Substitutions in a minibinder against a Uma2 family endonuclease

The target is a Uma2 family endonuclease from Bacteroidota.

Target sequence: MIDNTVYLQITAPKPHQRIIGKLMMRLGILYYDENKIPFEPFPETMIDENQTSPTPDILLYDNETKTNQIIIEVTGNTGLRKDIEKVKQLVEDYGVPEGFVYNYNTGKWYKYQLGKGEDIDTPSFSHLLHFDLDKLLDR

Starting binder sequence: GLEEKFKEKFPEEYELIGKENIEKLDKEVRKRIDSGEELTQKTFNKALKKVGFPDLLGKKLGIDIVTQAKIRTFLFNYFKKLQ

Co-folded model of the target and the binder:
């Protein structure tokens, strides 16, 4: 029957899912195995679980303060403008320090910082994690 | 109070932000707590934006985003304890 499985296969193409998979695996290793980042990565989790709220592709969550610290959206050329606006709105509405969008068609990143706006100079570098997210996609 | 603890934790940023801005933020958040508003990351952020605090830290004062995040976390935890 029609269900969530069919929806995911139709609306989430392999390039999108490949990027999410790489990021989640490698962020997970950094958090769970190596203790090198302070925030736990979650895929497709509502930004506010106490009410209906938007669902970023990836959330990085601080378990000590119970706050969302970083959001990452993954998209292609067609969805780029929409995802950039989504990330800006989530950063501003929920007080998230860093928001990122990765375009799997071009390999380019967009970063929006609460209190500062777009960072054109270092769009894949996370100051909160102190490393370049693009390095997680080298292979 | 908030001012004393903030100055102790972030002495350099305290000098940049100033007593008046910290008192303004303190008043706004306490008003919301006293009125029964639940303190969440979203509602706390709304209180900060009401007094212009995110733009003050970043655009006006140029405080780096790691320090901004530490300040926001400190403030959030401070007020969570008041509930």
């Amino acid at each position: 029957m029609i269900d969530n499985t069919v929806y995911l296969q139709i609306t989430a193409p392999k390039p999108h899912q490949r990027i999410i998979g790489k990021l989640m695996m490698r962020l997970g290793i950094l958090y769970y195995d190596e203790n090198k980042i302070p925030f736990e990565p979650f895929p497709e989790t509502m930004i506010d679980e106490n009410q209906t709220s938007p669902t970023p592709d990836i959330l990085l969550y601080d378990n000590e303060t119970k706050t969302n610290q970083i959001i990452i959206e993954v998209t292609g050329n067609t969805g780029l403008r929409k995802d950039i606006e989504k990330v800006k709105q989530l950063v501003e509405d929920y007080g998230v320090p860093e928001g990122f969008v990765y375009n799997y068609n071009t390999g380019k990143w967009y970063k929006y910082q609460l209190g500062k706006g777009e960072d054109i100079d270092t769009p894949s570098f996370s100051h909160l994690l102190h490393f370049d997210l693009d390095k997680l996609l080298d292979r | 109070g908030l001012e004393e603890k903030f100055k102790e934790k972030f002495p350099e940023e305290y000098e940049l932000i100033g007593k008046e801005n910290i008192e303004k933020l303190d008043k706004e958040v306490r008003k919301r707590i006293d009125s029964g508003e639940e303190l969440t990351q979203k509602t706390f952020n709304k209180a900060l934006k009401k007094v212009g605090f995110p733009d003050l830290l970043g655009k006006k004062l140029g405080i780096d985003i790691v320090t901004q995040a530490k300040i926001r976390t400190f403030l959030f935890n401070y007020f969570k304890k008041l509930q």

Nothing is measured in the laboratory: the structures are predicted, and each effect is judged by how the model scores the interface.

Round 1 makes the substitution A69L in helix 6 of the binder, where the alanine rests against target P97. The change is predicted to diminish binding sharply, and the starting design remains the current lead. The model cannot place the variant on the target with confidence, which suggests that there is room here for a methyl group but not for leucine.

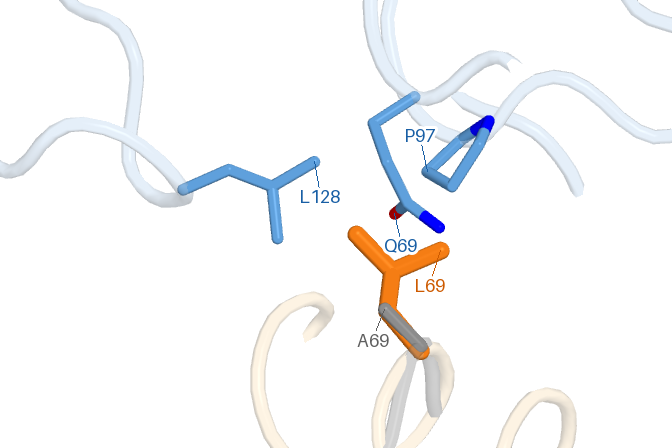
A69L laid onto the earlier pose, with the old side chain in gray, the new one in orange and target Q69, P97 and L128 in blue. These views use one predicted model apiece and draw its polar contacts as dashes; some don't hold up in repeat predictions, and the text doesn't count them.

Round 2 tests I63Q in a binder loop, where the isoleucine only grazes target K116. The variant is inferior by the score and is dropped. Glutamine packs more fully against K116, but binder K59 loses its backbone hydrogen bond to target G115. A polar replacement may unsettle the loop, although the lost bond need not be the cause of the decline.

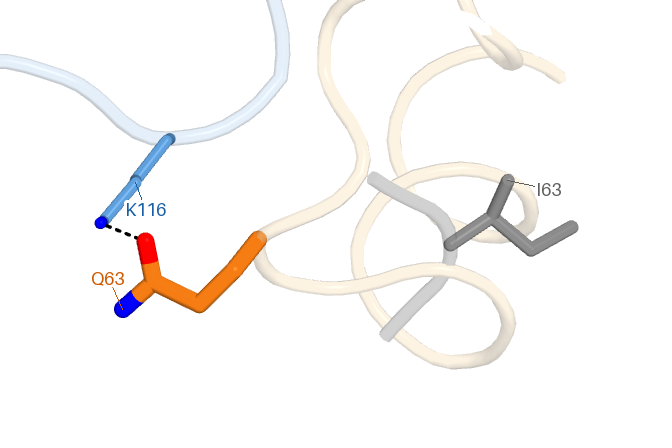
I63Q beside target K116, with the old binder laid onto the new pose.

In round 3, A69F puts an aromatic ring in place of the binder alanine that meets target P97. The result is far inferior by the score and is discarded. As with leucine, no reliable complex emerges. Two larger hydrophobic residues faring alike points to a limit on size at this position.

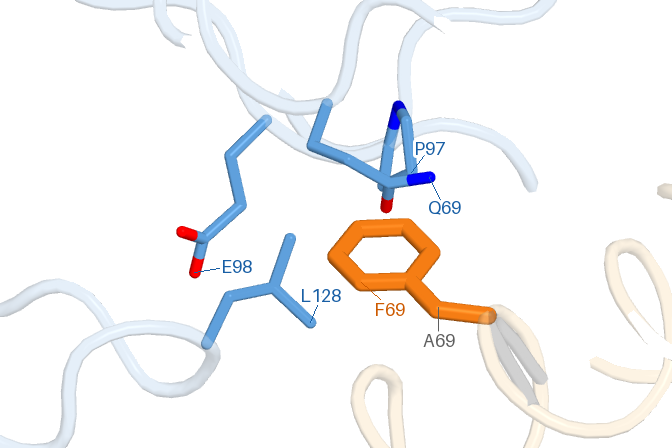
A69F laid onto the earlier pose, with target Q69, P97, E98 and L128.

Round 4 reverses a charge in binder helix 5 with K59E. The lysine's backbone is hydrogen bonded to that of target G115. Predicted binding is essentially unchanged, and the substitution is not adopted. The glutamate has no persistent target contact, while binder I65 parts from target K116 and binder V66 from target L128. A new hydrogen bond from binder T73 to target Q69 may offset these losses.

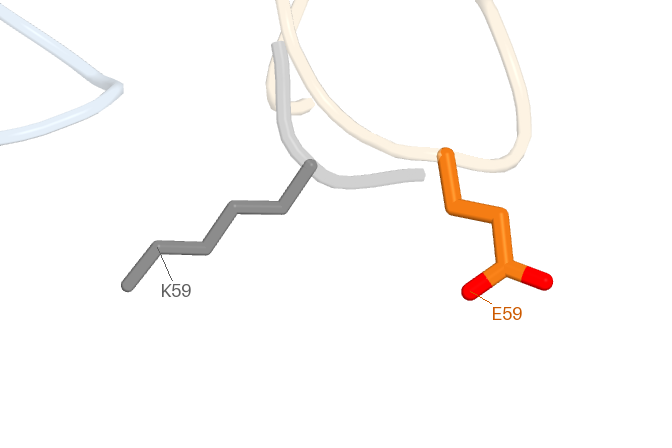
K59E with the old binder laid onto the new pose and no target residue near enough to draw.

Round 5 introduces R72M in binder helix 6, where the arginine lies against target L114. This is predicted to boost binding greatly, and the variant becomes the current lead. Methionine keeps the L114 contact, and binder P54 now joins it there. Binder G58 and I63 gain backbone hydrogen bonds to target K116, which no longer packs against binder I65. A flexible, nonpolar side chain probably suits the leucine better than a charged one, and may let helix 5 and the following loop settle closer to the target.

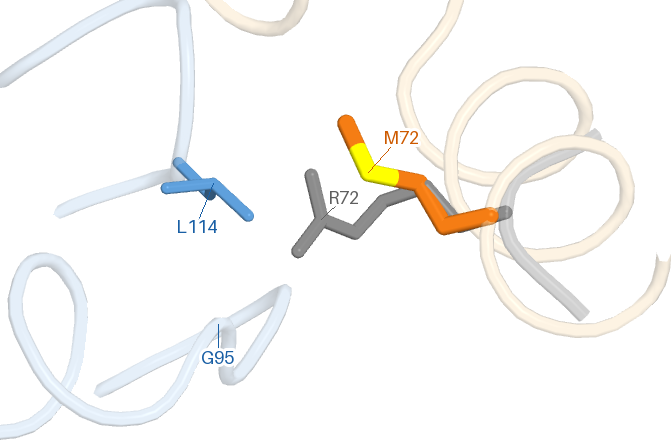
R72M with target G95 and L114.

Round 6 applies N45W to the new lead. In binder helix 4, the asparagine hydrogen bonds to the backbone of target E92 and sits against target Y94 and G95. The substitution is predicted to diminish binding severely and is not kept. The variant has no dependable docked position. Tryptophan is probably too bulky to fit so near the target's main chain, and poorly shaped to reproduce the amide's bond.

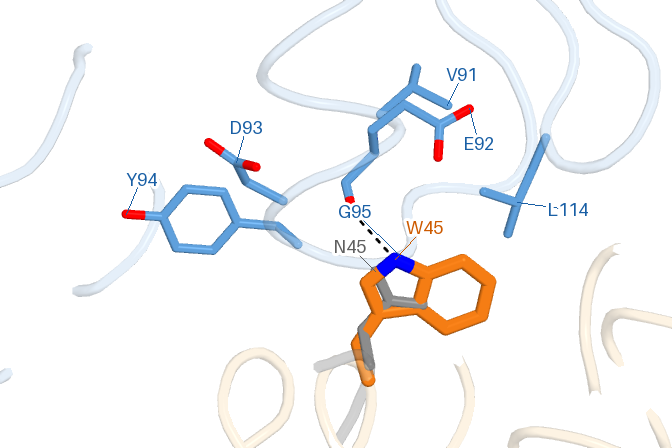
N45W with target V91, E92, D93, Y94, G95 and L114.

Round 7 makes Q41E, also in binder helix 4. The glutamine contacts target T67 and N68 and hydrogen bonds to the backbone of target N68, Y94 and G95. By the score, the variant is far inferior to the current lead, which stands. The model finds no convincing arrangement for the pair. Glutamate has nearly the shape of glutamine, but its charged side chain cannot donate hydrogen bonds, so it is probably a poor partner for backbone carbonyls at this site.

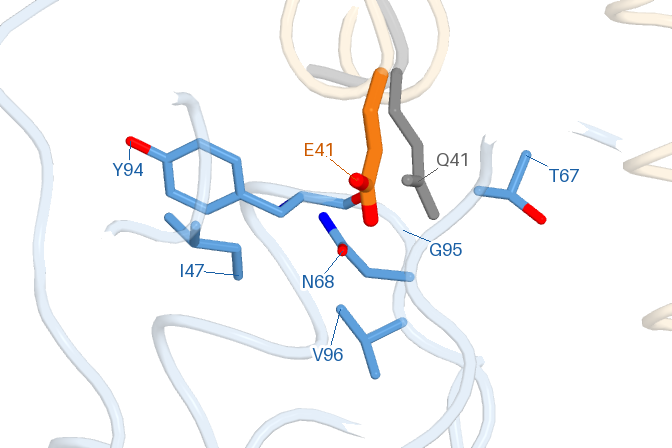
Q41E laid onto the earlier pose, with target I47, T67, N68, Y94, G95 and V96.

In round 8, K49I replaces a lysine of binder helix 4 that forms both a salt bridge with target E92 and a hydrogen bond to its backbone. The change is predicted to diminish binding and is set aside. Isoleucine makes only glancing contact with E92. Being short and uncharged, it can supply neither polar interaction, which likely accounts for the decline.

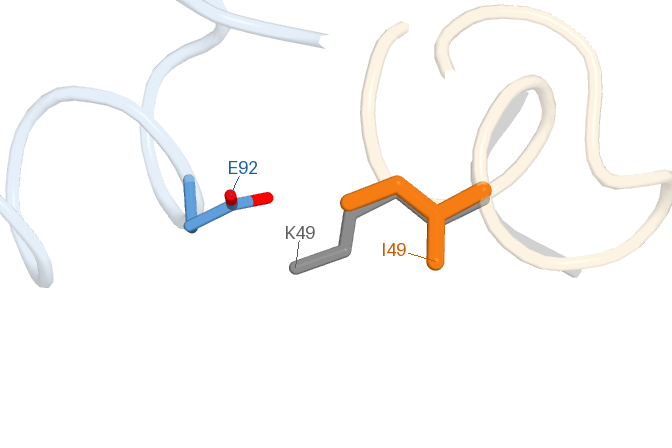
K49I with target E92.

Round 9 tests I65K in binder helix 6, where the isoleucine nestles against target P97 and H127. The variant is far inferior by the score, leaving the current lead in place. No trustworthy complex is predicted. The proline and histidine rings offer surfaces suited to a branched hydrocarbon, and partly burying a charge against them is probably costly.

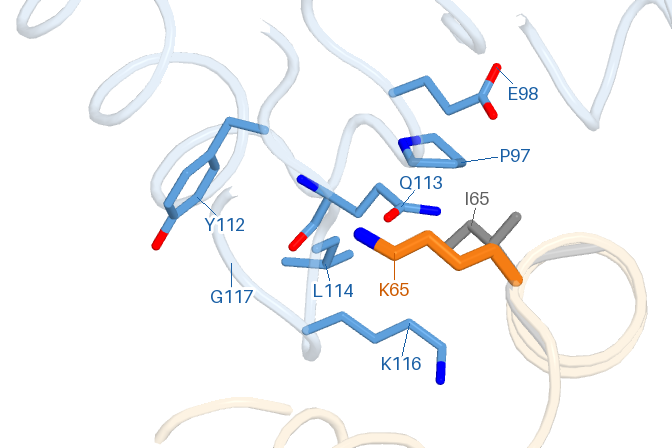
I65K laid onto the earlier pose, with nearby target residues including P97, E98, Q113 and K116.

Round 10 repeats K59E, now on the lead carrying R72M. Here the binder lysine shares a backbone hydrogen bond with target G115 and also lies along G115 and K116. The substitution is predicted to diminish binding steeply and is rejected. In contrast to round 4, the model can no longer dock the binder confidently. A plausible reading is that R72M has made this region a more important part of the interface, so the same substitution now disturbs more. The contacts do not show exactly why glutamate is so disruptive.

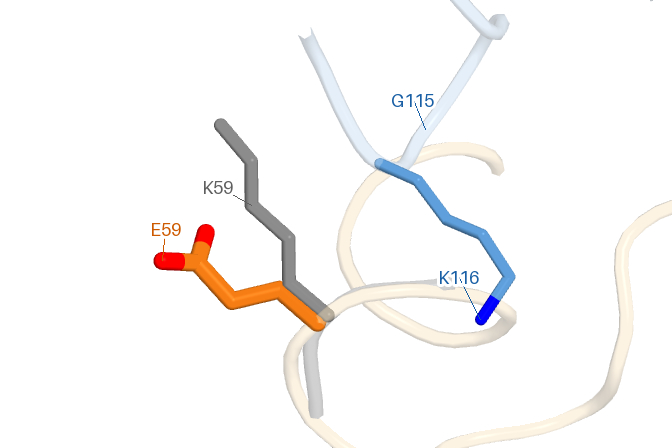
K59E laid onto the earlier pose, with target G115 and K116.

Round 11 makes Q41Y, replacing the binder glutamine that touches target T67 and N68 and bonds to the main chain of target N68, Y94 and G95. The variant is inferior by the score and is not carried forward. Tyrosine instead packs against target D48 and Y94 and hydrogen bonds to the backbone of target K66. Binder G58 loses its bond to target K116, and binder F76 its contact with target T67. The neutral ring seems easier to accommodate than glutamate's charge, but its new contacts apparently fall short of those the amide supports.

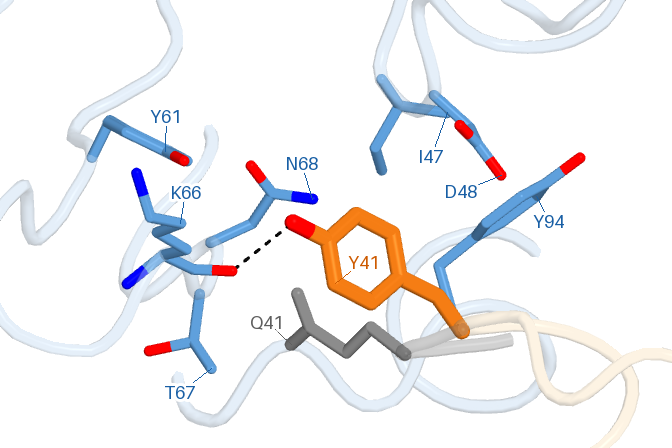
Q41Y with target residues including D48, K66, T67, N68 and Y94.

In round 12, G62Q adds a side chain to a binder loop glycine that brushes target K116. The variant is level with the current lead by the score, so glycine stays. Glutamine touches K116 just as lightly, suggesting that the added atoms find little to engage.

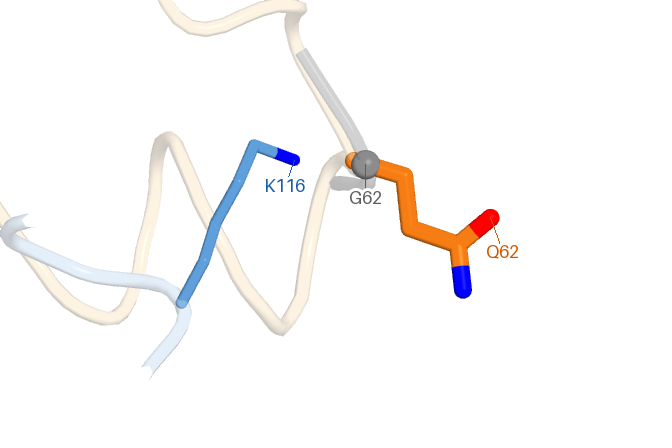
G62Q with target K116.

Round 13 introduces P54V in binder helix 5, where the proline has rested against target L114 since round 5. The variant is superior by the score and becomes the current lead, carrying both R72M and P54V. Valine retains the L114 contact, while binder K59 stops packing against target K116. The contacts alone do not explain the gain. Valine may fit the leucine better, or removing proline's constraint on the backbone may let the helix sit more comfortably.

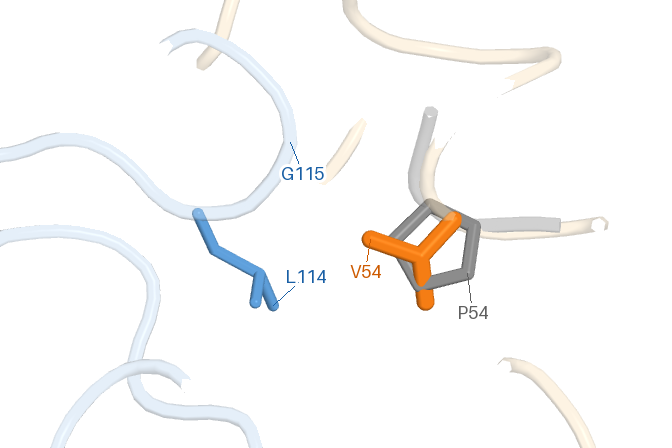
P54V with target L114 and G115.

Round 14 tries G62Q on this updated lead, in which the binder glycine still skims target K116. Predicted binding holds steady, and the substitution is left out. Glutamine again makes only marginal contact with K116, so the position appears tolerant of it in both backgrounds.

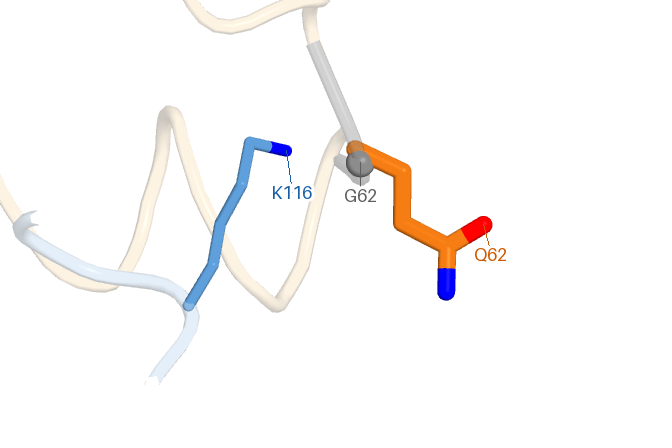
G62Q beside target K116.

Round 15 makes S35A in binder helix 3, where the serine has no lasting contact with the target. The two designs are comparable by the score, and serine is retained. Alanine is likewise out of contact, so the lost hydroxyl presumably matters little to the interface.

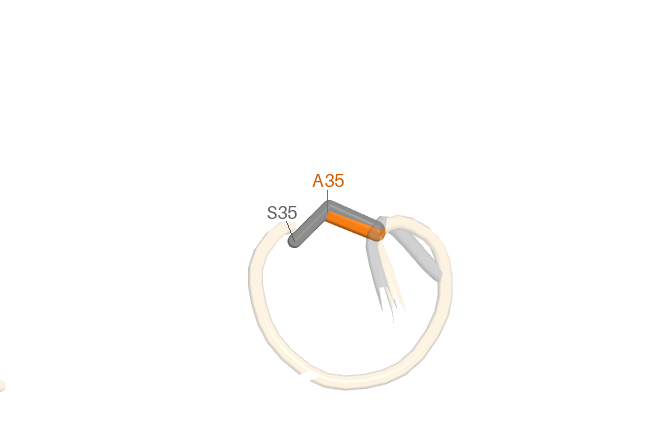
S35A, with no target residue close enough to be shown.

In round 16, D26E lengthens an acidic side chain of binder helix 3 that does not consistently touch the target. There is no appreciable change in predicted binding, and the current lead stands. Glutamate finds no target partner either, and a neutral result is reasonable for a change that preserves charge outside the interface.

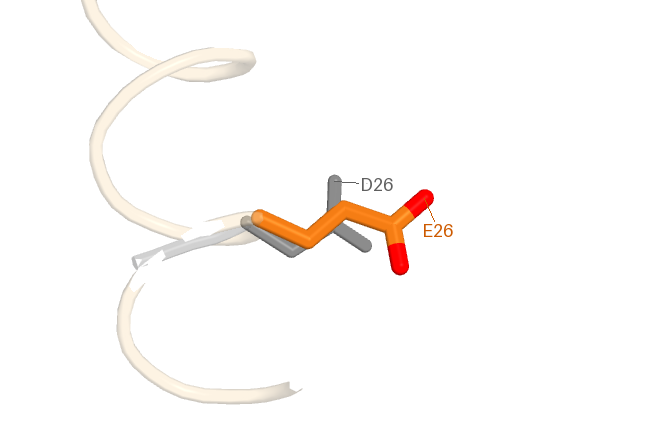
D26E, with no target residue within drawing range.

Round 17 tests K49P at the binder lysine that pairs with the side chain and backbone of target E92. It is predicted to diminish binding drastically and is discarded. The model cannot settle on a bound arrangement. Like isoleucine, proline gives up the lysine's polar interactions, but it also lacks the backbone NH used in helical hydrogen bonding. Distortion of helix 4, which carries binder Q41 and N45, could explain the heavier penalty.

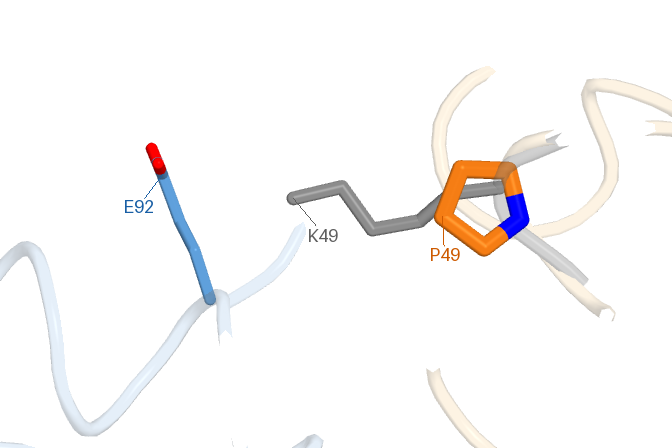
K49P with target E92.

Round 18 makes N77E in binder helix 6, where the asparagine touches target T65 and hydrogen bonds to its backbone. The variant is on a par with the current lead by the score and is not adopted. Glutamate keeps the packing against T65 without the hydrogen bond, which suggests that this bond contributes little.

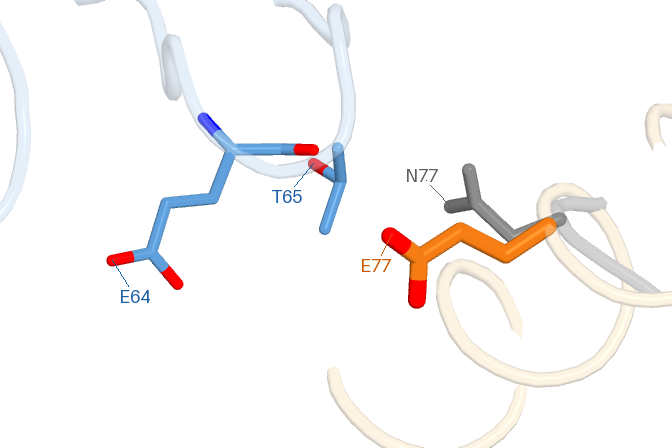
N77E with target E64 and T65.

Round 19 introduces Q68V in binder helix 6, replacing a glutamine that hydrogen bonds to the backbone of target L114. Predicted binding stays about the same, and glutamine is kept. Valine scarcely reaches L114, but binder I65 gains contacts with target K116 and L128, and binder A69 also meets L128. This extra packing may compensate for the missing bond.

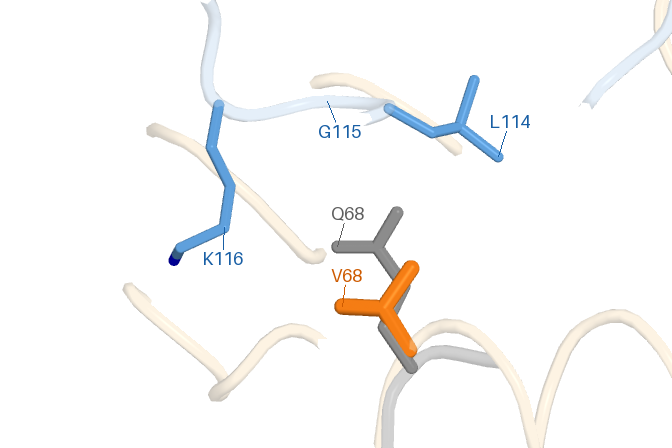
Q68V with target L114, G115 and K116.

The best design overall is the lead from round 13, which differs from the start by R72M and P54V. It is far superior to the starting design by the score, and its interface is predicted with confidence.

Final binder sequence: GLEEKFKEKFPEEYELIGKENIEKLDKEVRKRIDSGEELTQKTFNKALKKVGFVDLLGKKLGIDIVTQAKIMTFLFNYFKKLQ

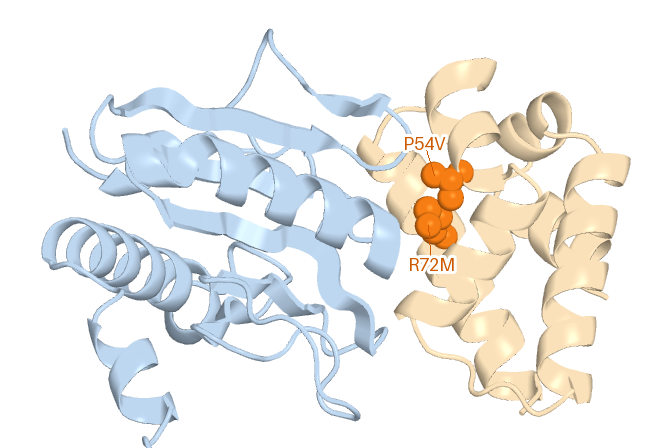
The whole final complex, with the target in pale blue, the binder in pale orange and the side chains changed by P54V and R72M as orange spheres.

For this target, the predictions favor a binder that combines precise polar contacts from helix 4 with closely fitted nonpolar packing from helices 5 and 6. In helix 4, they favor a neutral amide at Q41 for the backbone of target N68, Y94 and G95, a compact amide at N45 for the backbone of target E92, and a long, positive side chain at K49 to pair with E92. Target L114 is best served by nonpolar partners, with methionine at binder position 72 giving the largest predicted gain and valine at 54 adding to it. Around target P97, binder position 69 should stay as small as alanine and position 65 should stay hydrophobic. Binder G58, K59 and I63 hold target G115 and K116 through backbone hydrogen bonds, and lysine at 59 and isoleucine at 63 are worth preserving.

The changes to avoid in the binder, by these predictions, are bulk at 45 or 69, glutamate or tyrosine at 41, lysine at 65, glutamine at 63, and loss of the lysine at 49, above all to proline. Glutamate at 59 is also disfavored once M72 is present, a reminder that tolerance in one design may not carry over to the next. Binder positions 26, 35, 62, 68 and 77 accept the substitutions tried with little predicted effect.